# Reading a minibinder interface on a bacterial DUF1349 protein

A loop aspartate with aromatic side chains for neighbours is the landmark of this site on a bacterial DUF1349 domain-containing protein. What follows is a ranked series of variants of a 72-residue helical minibinder against it, each made from the running best and compared with it. All the structures and binding outcomes here come from computation, and none has been measured.

Target sequence: MVMVNFTAGKWISEPKVSEVTSEFVSITTEPKTDFWQRSYYGFRNENAPALLIDSKDNFTFTAKVSFAYQQLFDQCGLIIYLDNENWFKASIEYENQSFSRLGSVVTNLGYSDWATTDIPLPKEIWYRLSRRGPDFLIESSFDGLVFNQMRIFHLHRLGETTIEMGKCNPPLPTQKVVSFGVYACSPSESSFTAKFTEMSLEPCKWLAH

Starting binder: RSERELERELMAAFREMLEERGLDVESLLPELRRLWRESGGRTVPDLLRRIAESGSPNASVFIRFLDRFVRR

In silico complex, binder last:
């Protein structure tokens, strides 16, 4: 397990207020920021801050995020970014004083798919994101110990998954680069601070079944 | 469902959402109504297209609301 250091990371939409150290990342969101593409209507909004590191390897990236949401659609979490038509995000999204939505968006070739589950209003969560070539597993945990699957997904720009790739342990080596990291946004008139801690990068822990 | 009836239902649902969340009704509701009328006032897909073309800084809120509205 290696603590991942985002001080060498690269911003998409660098925020006015942030703090990046070898141990944590803090992002203060600005109003009317989002990561979303609606393929039916050509709508796209990618002005939300994301801090990214490149990797050519299979991996498991784990991070804790803490937040105090203020308004509808406030969110923060993990992101994988290939380009403006091919990316992934996972977050808890604020709904109201009664509940929030734990979910994710996979965007392939400009088409986005959103999956959610209604949950209470936690102030922190752990995410664990594992890469096996073009395939990914996103998990979450409310105690940092027991992780539950949220979604398995594929990023089509990274190529096809073969039967051999799906069966091998450890995963077959990959050379295709992905950018991964953290993001936060406030799609409505809102601002909050997201703090990412306990960030680690290790060899892929997602084994074939 | 008539075009006038759809407009009424759409604006009422949007107002309700804005009020429940403490968002600025006085600025957001008139903007969505204006975009609806500029789109021809007939269908949600036409409205979505007009919103996307508008360059509005509120487009994300409008698009997210409309996506939920049509799934009801």
């Amino acid at each position: 397990m290696v603590m991942v250091n985002f001080t060498a990371g690269k911003w998409i939409s660098e925020p006015k207020v942030s703090e990046v150290t070898s141990e944590f990342v803090s992002i203060t969101t600005e109003p009317k920021t989002d990561f979303w593409q609606r393929s039916y209507y050509g709508f796209r909004n990618e002005n939300a801050p994301a801090l990214l590191i490149d990797s050519k390897d299979n991996f498991t990236f784990t991070a804790k995020v803490s937040f105090a949401y203020q308004q509808l659609f406030d969110q923060c979490g993990l992101i994988i970014y290939l380009d403006n038509e091919n990316w992934f995000k996972a977050s808890i999204e604020y709904e109201n004083q009664s509940f929030s939505r734990l979910g994710s968006v996979v965007t392939n070739l400009g088409y986005s798919d959103w999956a959610t589950t209604d949950i209470p209003l936690p102030k922190e969560i752990w995410y664990r994101l594992s890469r096996r070539g073009p395939d990914f597993l996103i998990e979450s945990s409310f105690d940092g110990l027991v992780f539950n699957q949220m979604r398995i997904f594929h990023l089509h720009r990274l190529g096809e998954t073969t039967i051999e790739m799906g069966k091998c342990n450890p995963p077959l080596p990959t050379q295709k680069v992905v950018s991964f990291g953290v993001y936060a946004c406030s799609p409505s008139e809102s601002s909050f601070t997201a703090k990412f801690t306990e960030m680690s990068l290790e060899p892929c822990k997602w084994l074939a079944h | 469902r008539s075009e006038r009836e759809l407009e009424r239902e759409l604006m009422a649902a949007f107002r309700e959402m804005l009020e429940e969340r403490g968002l600025d009704v006085e600025s957001l509701l008139p903007e969505l109504r204006r975009l609806w009328r500029e789109s021809g006032g007939r269908t949600v897909p036409d409205l979505l297209r007009r919103i996307a073309e508008s360059g509005s800084p509120n487009a994300s809120v409008f698009i997210r609301f409309l996506d939920r509205f049509v799934r009801r």

## Helix 4 and the contacts on either side

Trial 1, S60D, is predicted to impair binding severely. The binder's Ser60, near the start of helix 4, rests against the target's Asp34 and hydrogen bonds to both Asp34 and Asn45. The variant cannot be placed reliably on the target, but a likely cause is repulsion between the new carboxylate and Asp34.

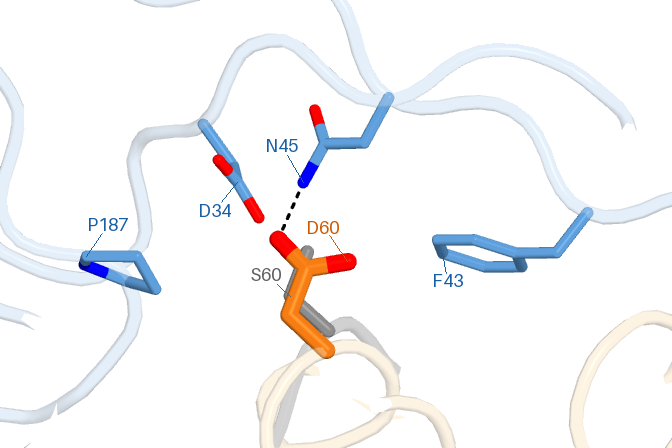
S60D is shown with the old side chain in gray, the new one in orange, and target residues Asp34, Phe43, Asn45 and Pro187 in blue. These views use one predicted model apiece and draw its polar contacts as dashes; the text goes by what most predictions agree on, which may be fewer bonds.

Trial 2, S60Y, scores far below the running best. Tyrosine keeps a hydroxyl but carries it at the far end of a large ring. No dependable binding geometry emerges, and the ring probably cannot fit where serine meets the target's Asp34 and Asn45.

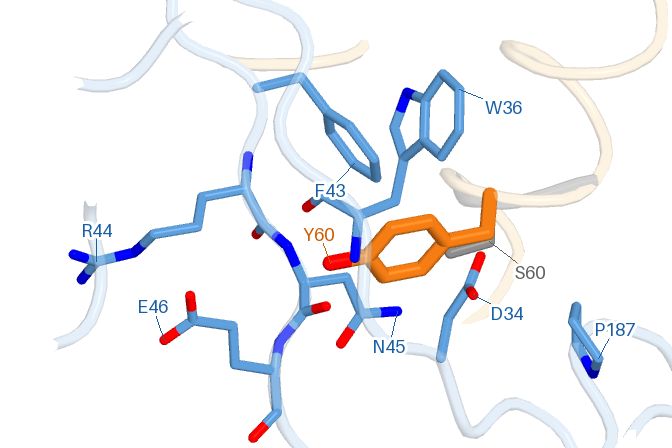
S60Y is laid onto the earlier design's pose, near target residues including Asp34, Trp36, Phe43 and Asn45.

In trial 3, R21K is predicted to impair binding. The binder's Arg21, in helix 1, lies against the target's Leu72, makes a backbone hydrogen bond to Gln71, and engages Glu95 through a salt bridge and a hydrogen bond to its backbone. The lysine variant's placement is uncertain, but since lysine is also positive, charge alone seems insufficient here.

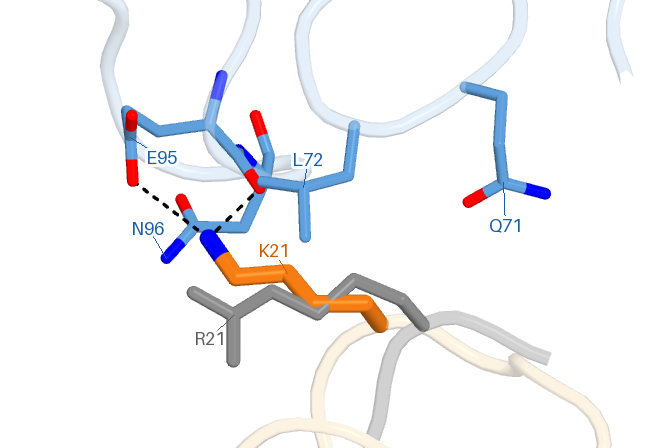
R21K is shown with target residues Gln71, Leu72, Glu95 and Asn96.

Trial 4, S60T, scores far below the running best. Threonine could in principle keep serine's hydrogen bonds to the target's Asp34 and Asn45, yet the complex is no longer modelled convincingly. The extra methyl group may crowd the site or turn the hydroxyl away from its partners.

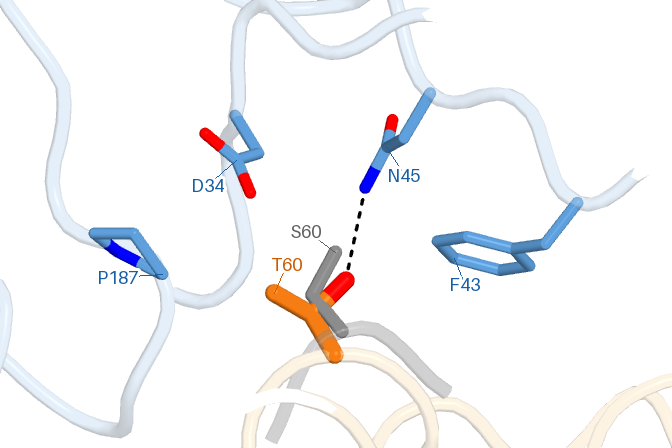
S60T appears beside target residues Asp34, Phe43, Asn45 and Pro187.

Trial 5, V61S, is predicted to impair binding greatly. The binder's Val61, in helix 4, sits against Ser188 in a target loop. Serine is smaller and more polar, so it plausibly gives up that nonpolar cover, although the variant is too poorly positioned to confirm this.

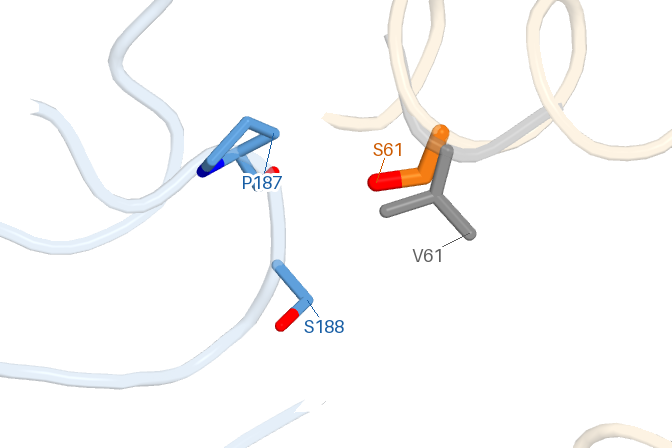
V61S is laid onto the earlier design's pose beside target residues Pro187 and Ser188.

With R64K, trial 6 scores below the running best. From helix 4, the binder's Arg64 forms salt bridges with the target's Asp34 and Glu93 and leans on Phe73 and Pro187, despite the like charge of nearby Lys89. Lysine's contacts are unresolved, but its compact amine is probably less able to span the acids than arginine's broad guanidinium group.

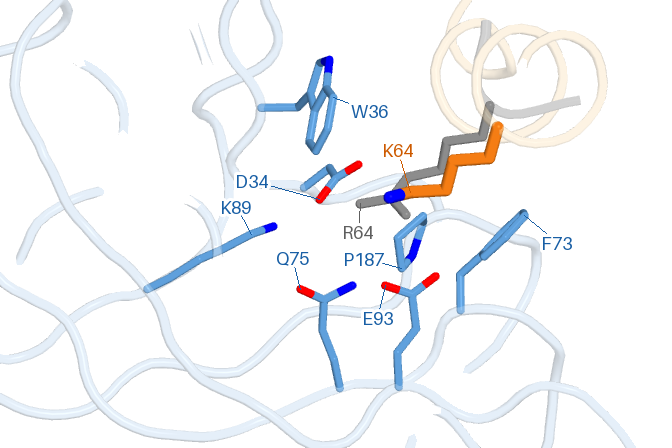
R64K is shown among target residues including Asp34, Phe73, Lys89, Glu93 and Pro187.

Trial 7, P57W, scores far below the running best. The binder's Pro57, in the loop before helix 4, only grazes the target's Lys32, and the variant has no well-defined placement. The contacts do not explain the loss, though proline may help shape the loop.

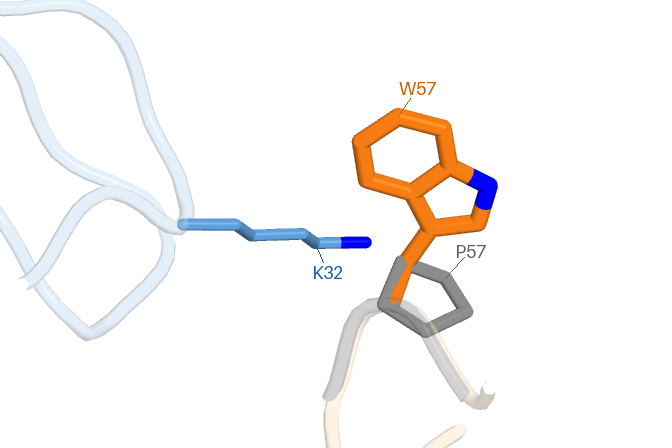
P57W is laid onto the earlier design's pose near the target's Lys32.

In trial 8, S60V is predicted to impair binding heavily. Valine is branched like threonine and has no hydroxyl to offer the target's Asp34 or Asn45. Either feature could matter, and the model offers no trustworthy arrangement to inspect. The starting design remains the running best.

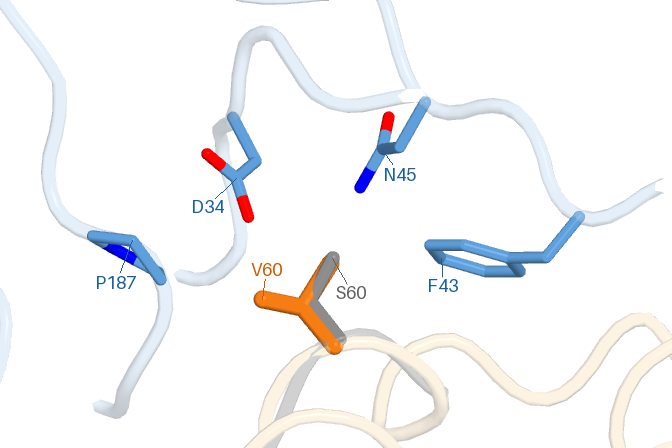
S60V is laid onto the earlier design's pose with target residues Asp34, Phe43, Asn45 and Pro187.

## Helix 3 and the loop that follows

Trial 9, L48A, is predicted to improve binding greatly and becomes the running best. The binder's Leu48, in helix 3, lies against the target's Tyr41, and alanine keeps that contact with only a methyl group. Elsewhere, the binder's Arg71 no longer sits close to the like charge of the target's Arg38. One reading is that the smaller side chain lets the binder settle more comfortably against the tyrosine. More hydrophobic bulk helps only when there is room for it.

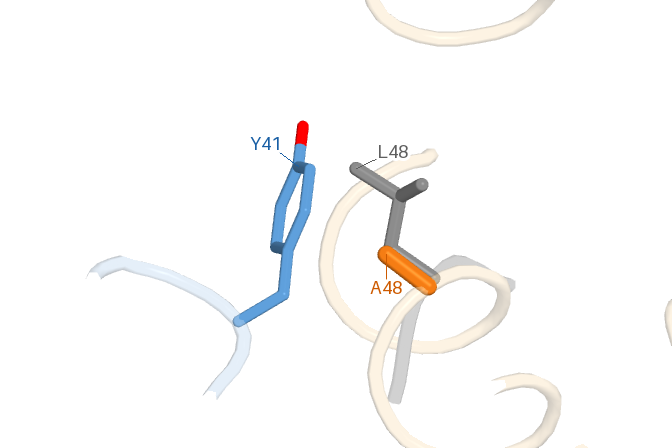
L48A is shown next to the target's Tyr41.

Trial 10, N58D, scores above the running best and is carried forward with L48A. The binder's Asn58, in the loop, hydrogen bonds to the target's Lys32, whereas Asp58 rests against that lysine and forms a salt bridge with it. The two side chains are nearly the same shape, so the complementary charge is the likely source of the gain.

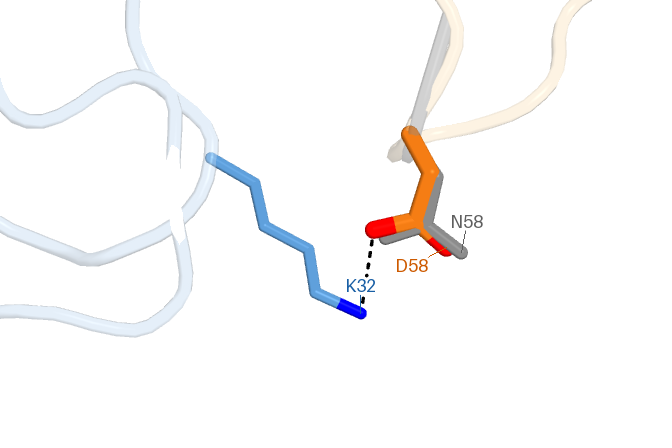
N58D is shown next to the target's Lys32.

## Around the target's Asp34, Leu72, Lys32 and Tyr41

Trial 11 repeats S60T on the L48A/N58D design, and it scores far below that running best. The binder's Ser60 still hydrogen bonds to the target's Asp34 and Asn45 in this background, and threonine again leaves the docking in doubt. Gains elsewhere do not appear to make this position more forgiving.

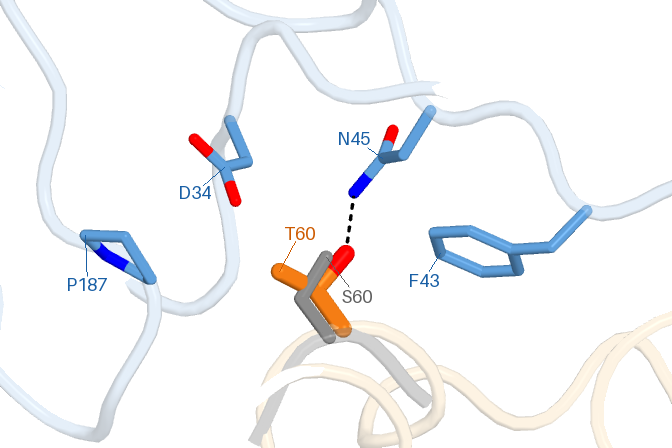
S60T is shown with target residues Asp34, Phe43, Asn45 and Pro187.

Trial 12, M17G, is predicted to impair binding. The binder's Met17, in helix 1, covers the target's Leu72, while glycine makes no lasting contact. The binder's Arg21 also loses its hydrogen bonds to the target's Gln71 and Glu95, along with its salt bridge. The binder's Leu23 now reaches Leu72 and its Arg68 gains a salt bridge with the target's Glu93, but these evidently do not compensate. Glycine may both remove a hydrophobic contact and loosen the helix that presents residue 21.

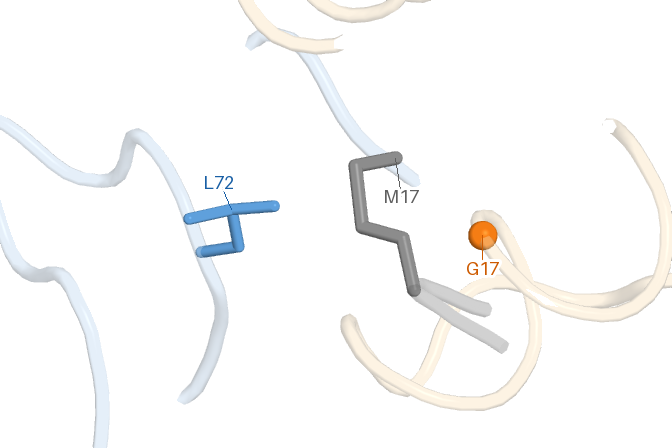
M17G appears beside the target's Leu72.

In trial 13, D58A scores far below the running best. Alanine cannot keep the salt bridge to the target's Lys32, and the variant finds no reliable seat. The order at binder position 58, aspartate over asparagine over alanine, fits a lysine that favors a charged partner over a neutral polar one, and either over a methyl group.

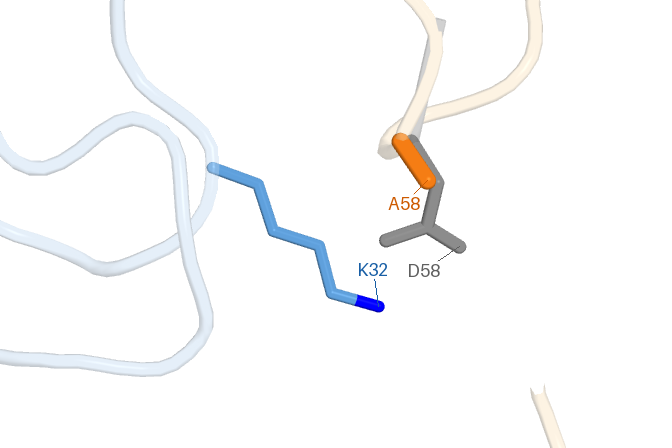
D58A is laid onto the earlier design's pose near the target's Lys32.

Trial 14, A48K, is predicted to impair binding sharply. Like alanine, lysine touches the target's Tyr41, but it brings a positive charge close to the target's Arg38. The binder's Ile63 loses its contact with Tyr41, while its Arg71 picks one up with the target's Trp114. Both leucine and lysine fare much worse than alanine, which suggests limited space, with repulsion as an added cost for lysine.

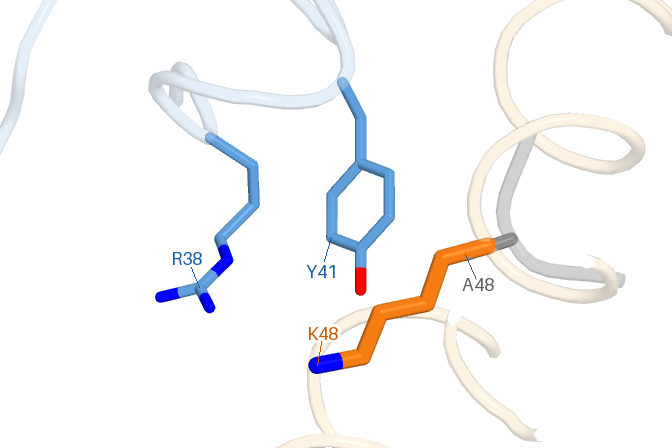
A48K is shown with target residues Arg38 and Tyr41.

With R64M, trial 15 scores far below the running best. Here the binder's Arg64 bridges the target's Asp34 and Glu93 while lying against Trp36 and Phe73. Methionine could suit those rings but cannot form salt bridges, and its complex is poorly defined. Together with R64K, this suggests that both the charge and the shape of arginine matter.

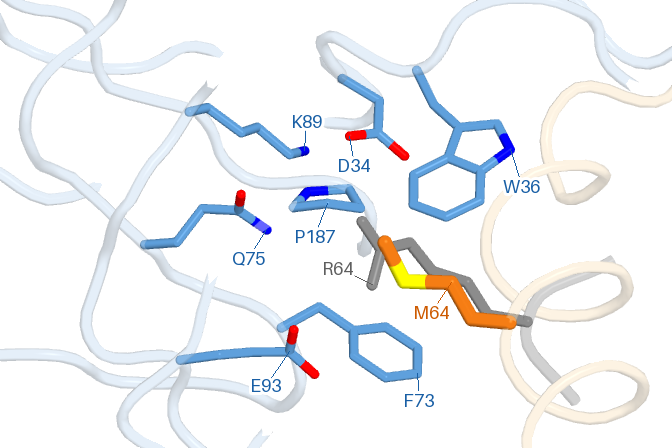
R64M is shown among target residues including Asp34, Trp36, Phe73 and Glu93.

Trial 16 applies S60D to the L48A/N58D design and is predicted to impair binding severely. This time the new contacts can be read. The binder's Asp60 keeps a hydrogen bond to the target's Asn45 and presses against Asp34, Phe43 and Asn45, but serine's hydrogen bond to Asp34 gives way to a close approach of like charges. The binder's Ile63 also comes away from the target's Tyr41. Repulsion probably adds to a problem of fit, since the neutral substitutions at position 60 also score far lower.

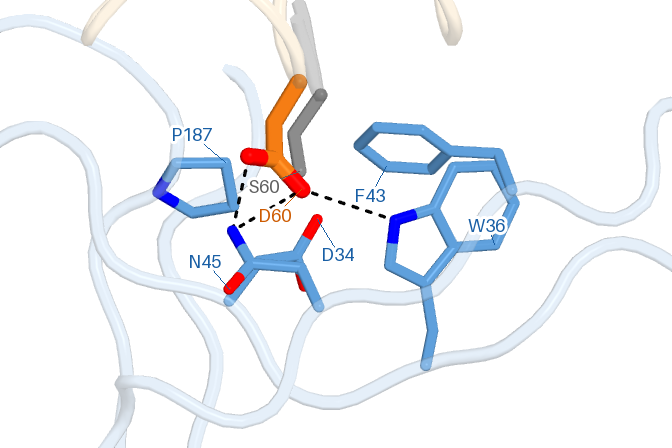
S60D appears with target residues Asp34, Trp36, Phe43, Asn45 and Pro187.

Trial 17, R21H, scores above the running best and is kept. The binder's His21 retains the contact with the target's Leu72, the backbone hydrogen bond to Gln71 and the hydrogen bond to the backbone of Glu95. The salt bridge with Glu95 disappears, as does the contact between the binder's Ala59 and the target's Phe43. Nothing is added, so the contacts do not explain the gain. Given lysine's lower score in the starting background, a flat hydrogen bond donor may matter more here than a positive charge.

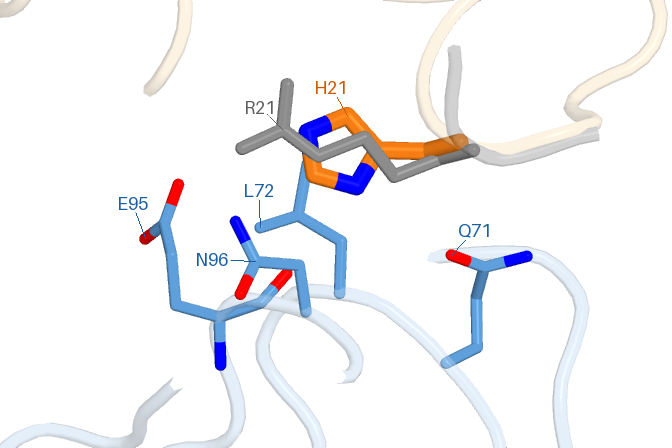
R21H is shown with target residues Gln71, Leu72, Glu95 and Asn96.

## The whole interface

The best design overall is L48A/N58D/R21H. It scores far above the starting design, and its interface is modelled with confidence.

Final binder: RSERELERELMAAFREMLEEHGLDVESLLPELRRLWRESGGRTVPDLARRIAESGSPDASVFIRFLDRFVRR

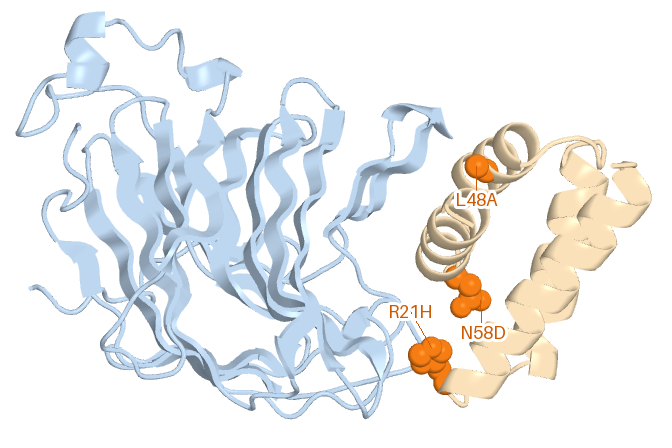
The final complex is shown with the target in pale blue, the binder in pale orange and the side chains of L48A/N58D/R21H as orange spheres.

The predictions favor a binder anchored through helix 4, with serine at 60 to hydrogen bond to the target's Asp34 and Asn45, valine at 61 against Ser188, and arginine at 64 to span Asp34 and Glu93. In the preceding loop, they favor keeping proline at 57 and placing aspartate at 58 opposite the target's Lys32. On the flanks, they prefer a small residue at 48 against the target's Tyr41, a hydrophobic side chain such as methionine at 17 over Leu72, and histidine at 21 to reach the backbone of Glu95.

The same predictions argue against bulky, branched or acidic side chains at binder position 60, long or positive ones at 48, and lysine as a stand-in for arginine at 21 or 64. They also disfavor trimming the side chains at 17, 58 and 61, or removing the charge at 64.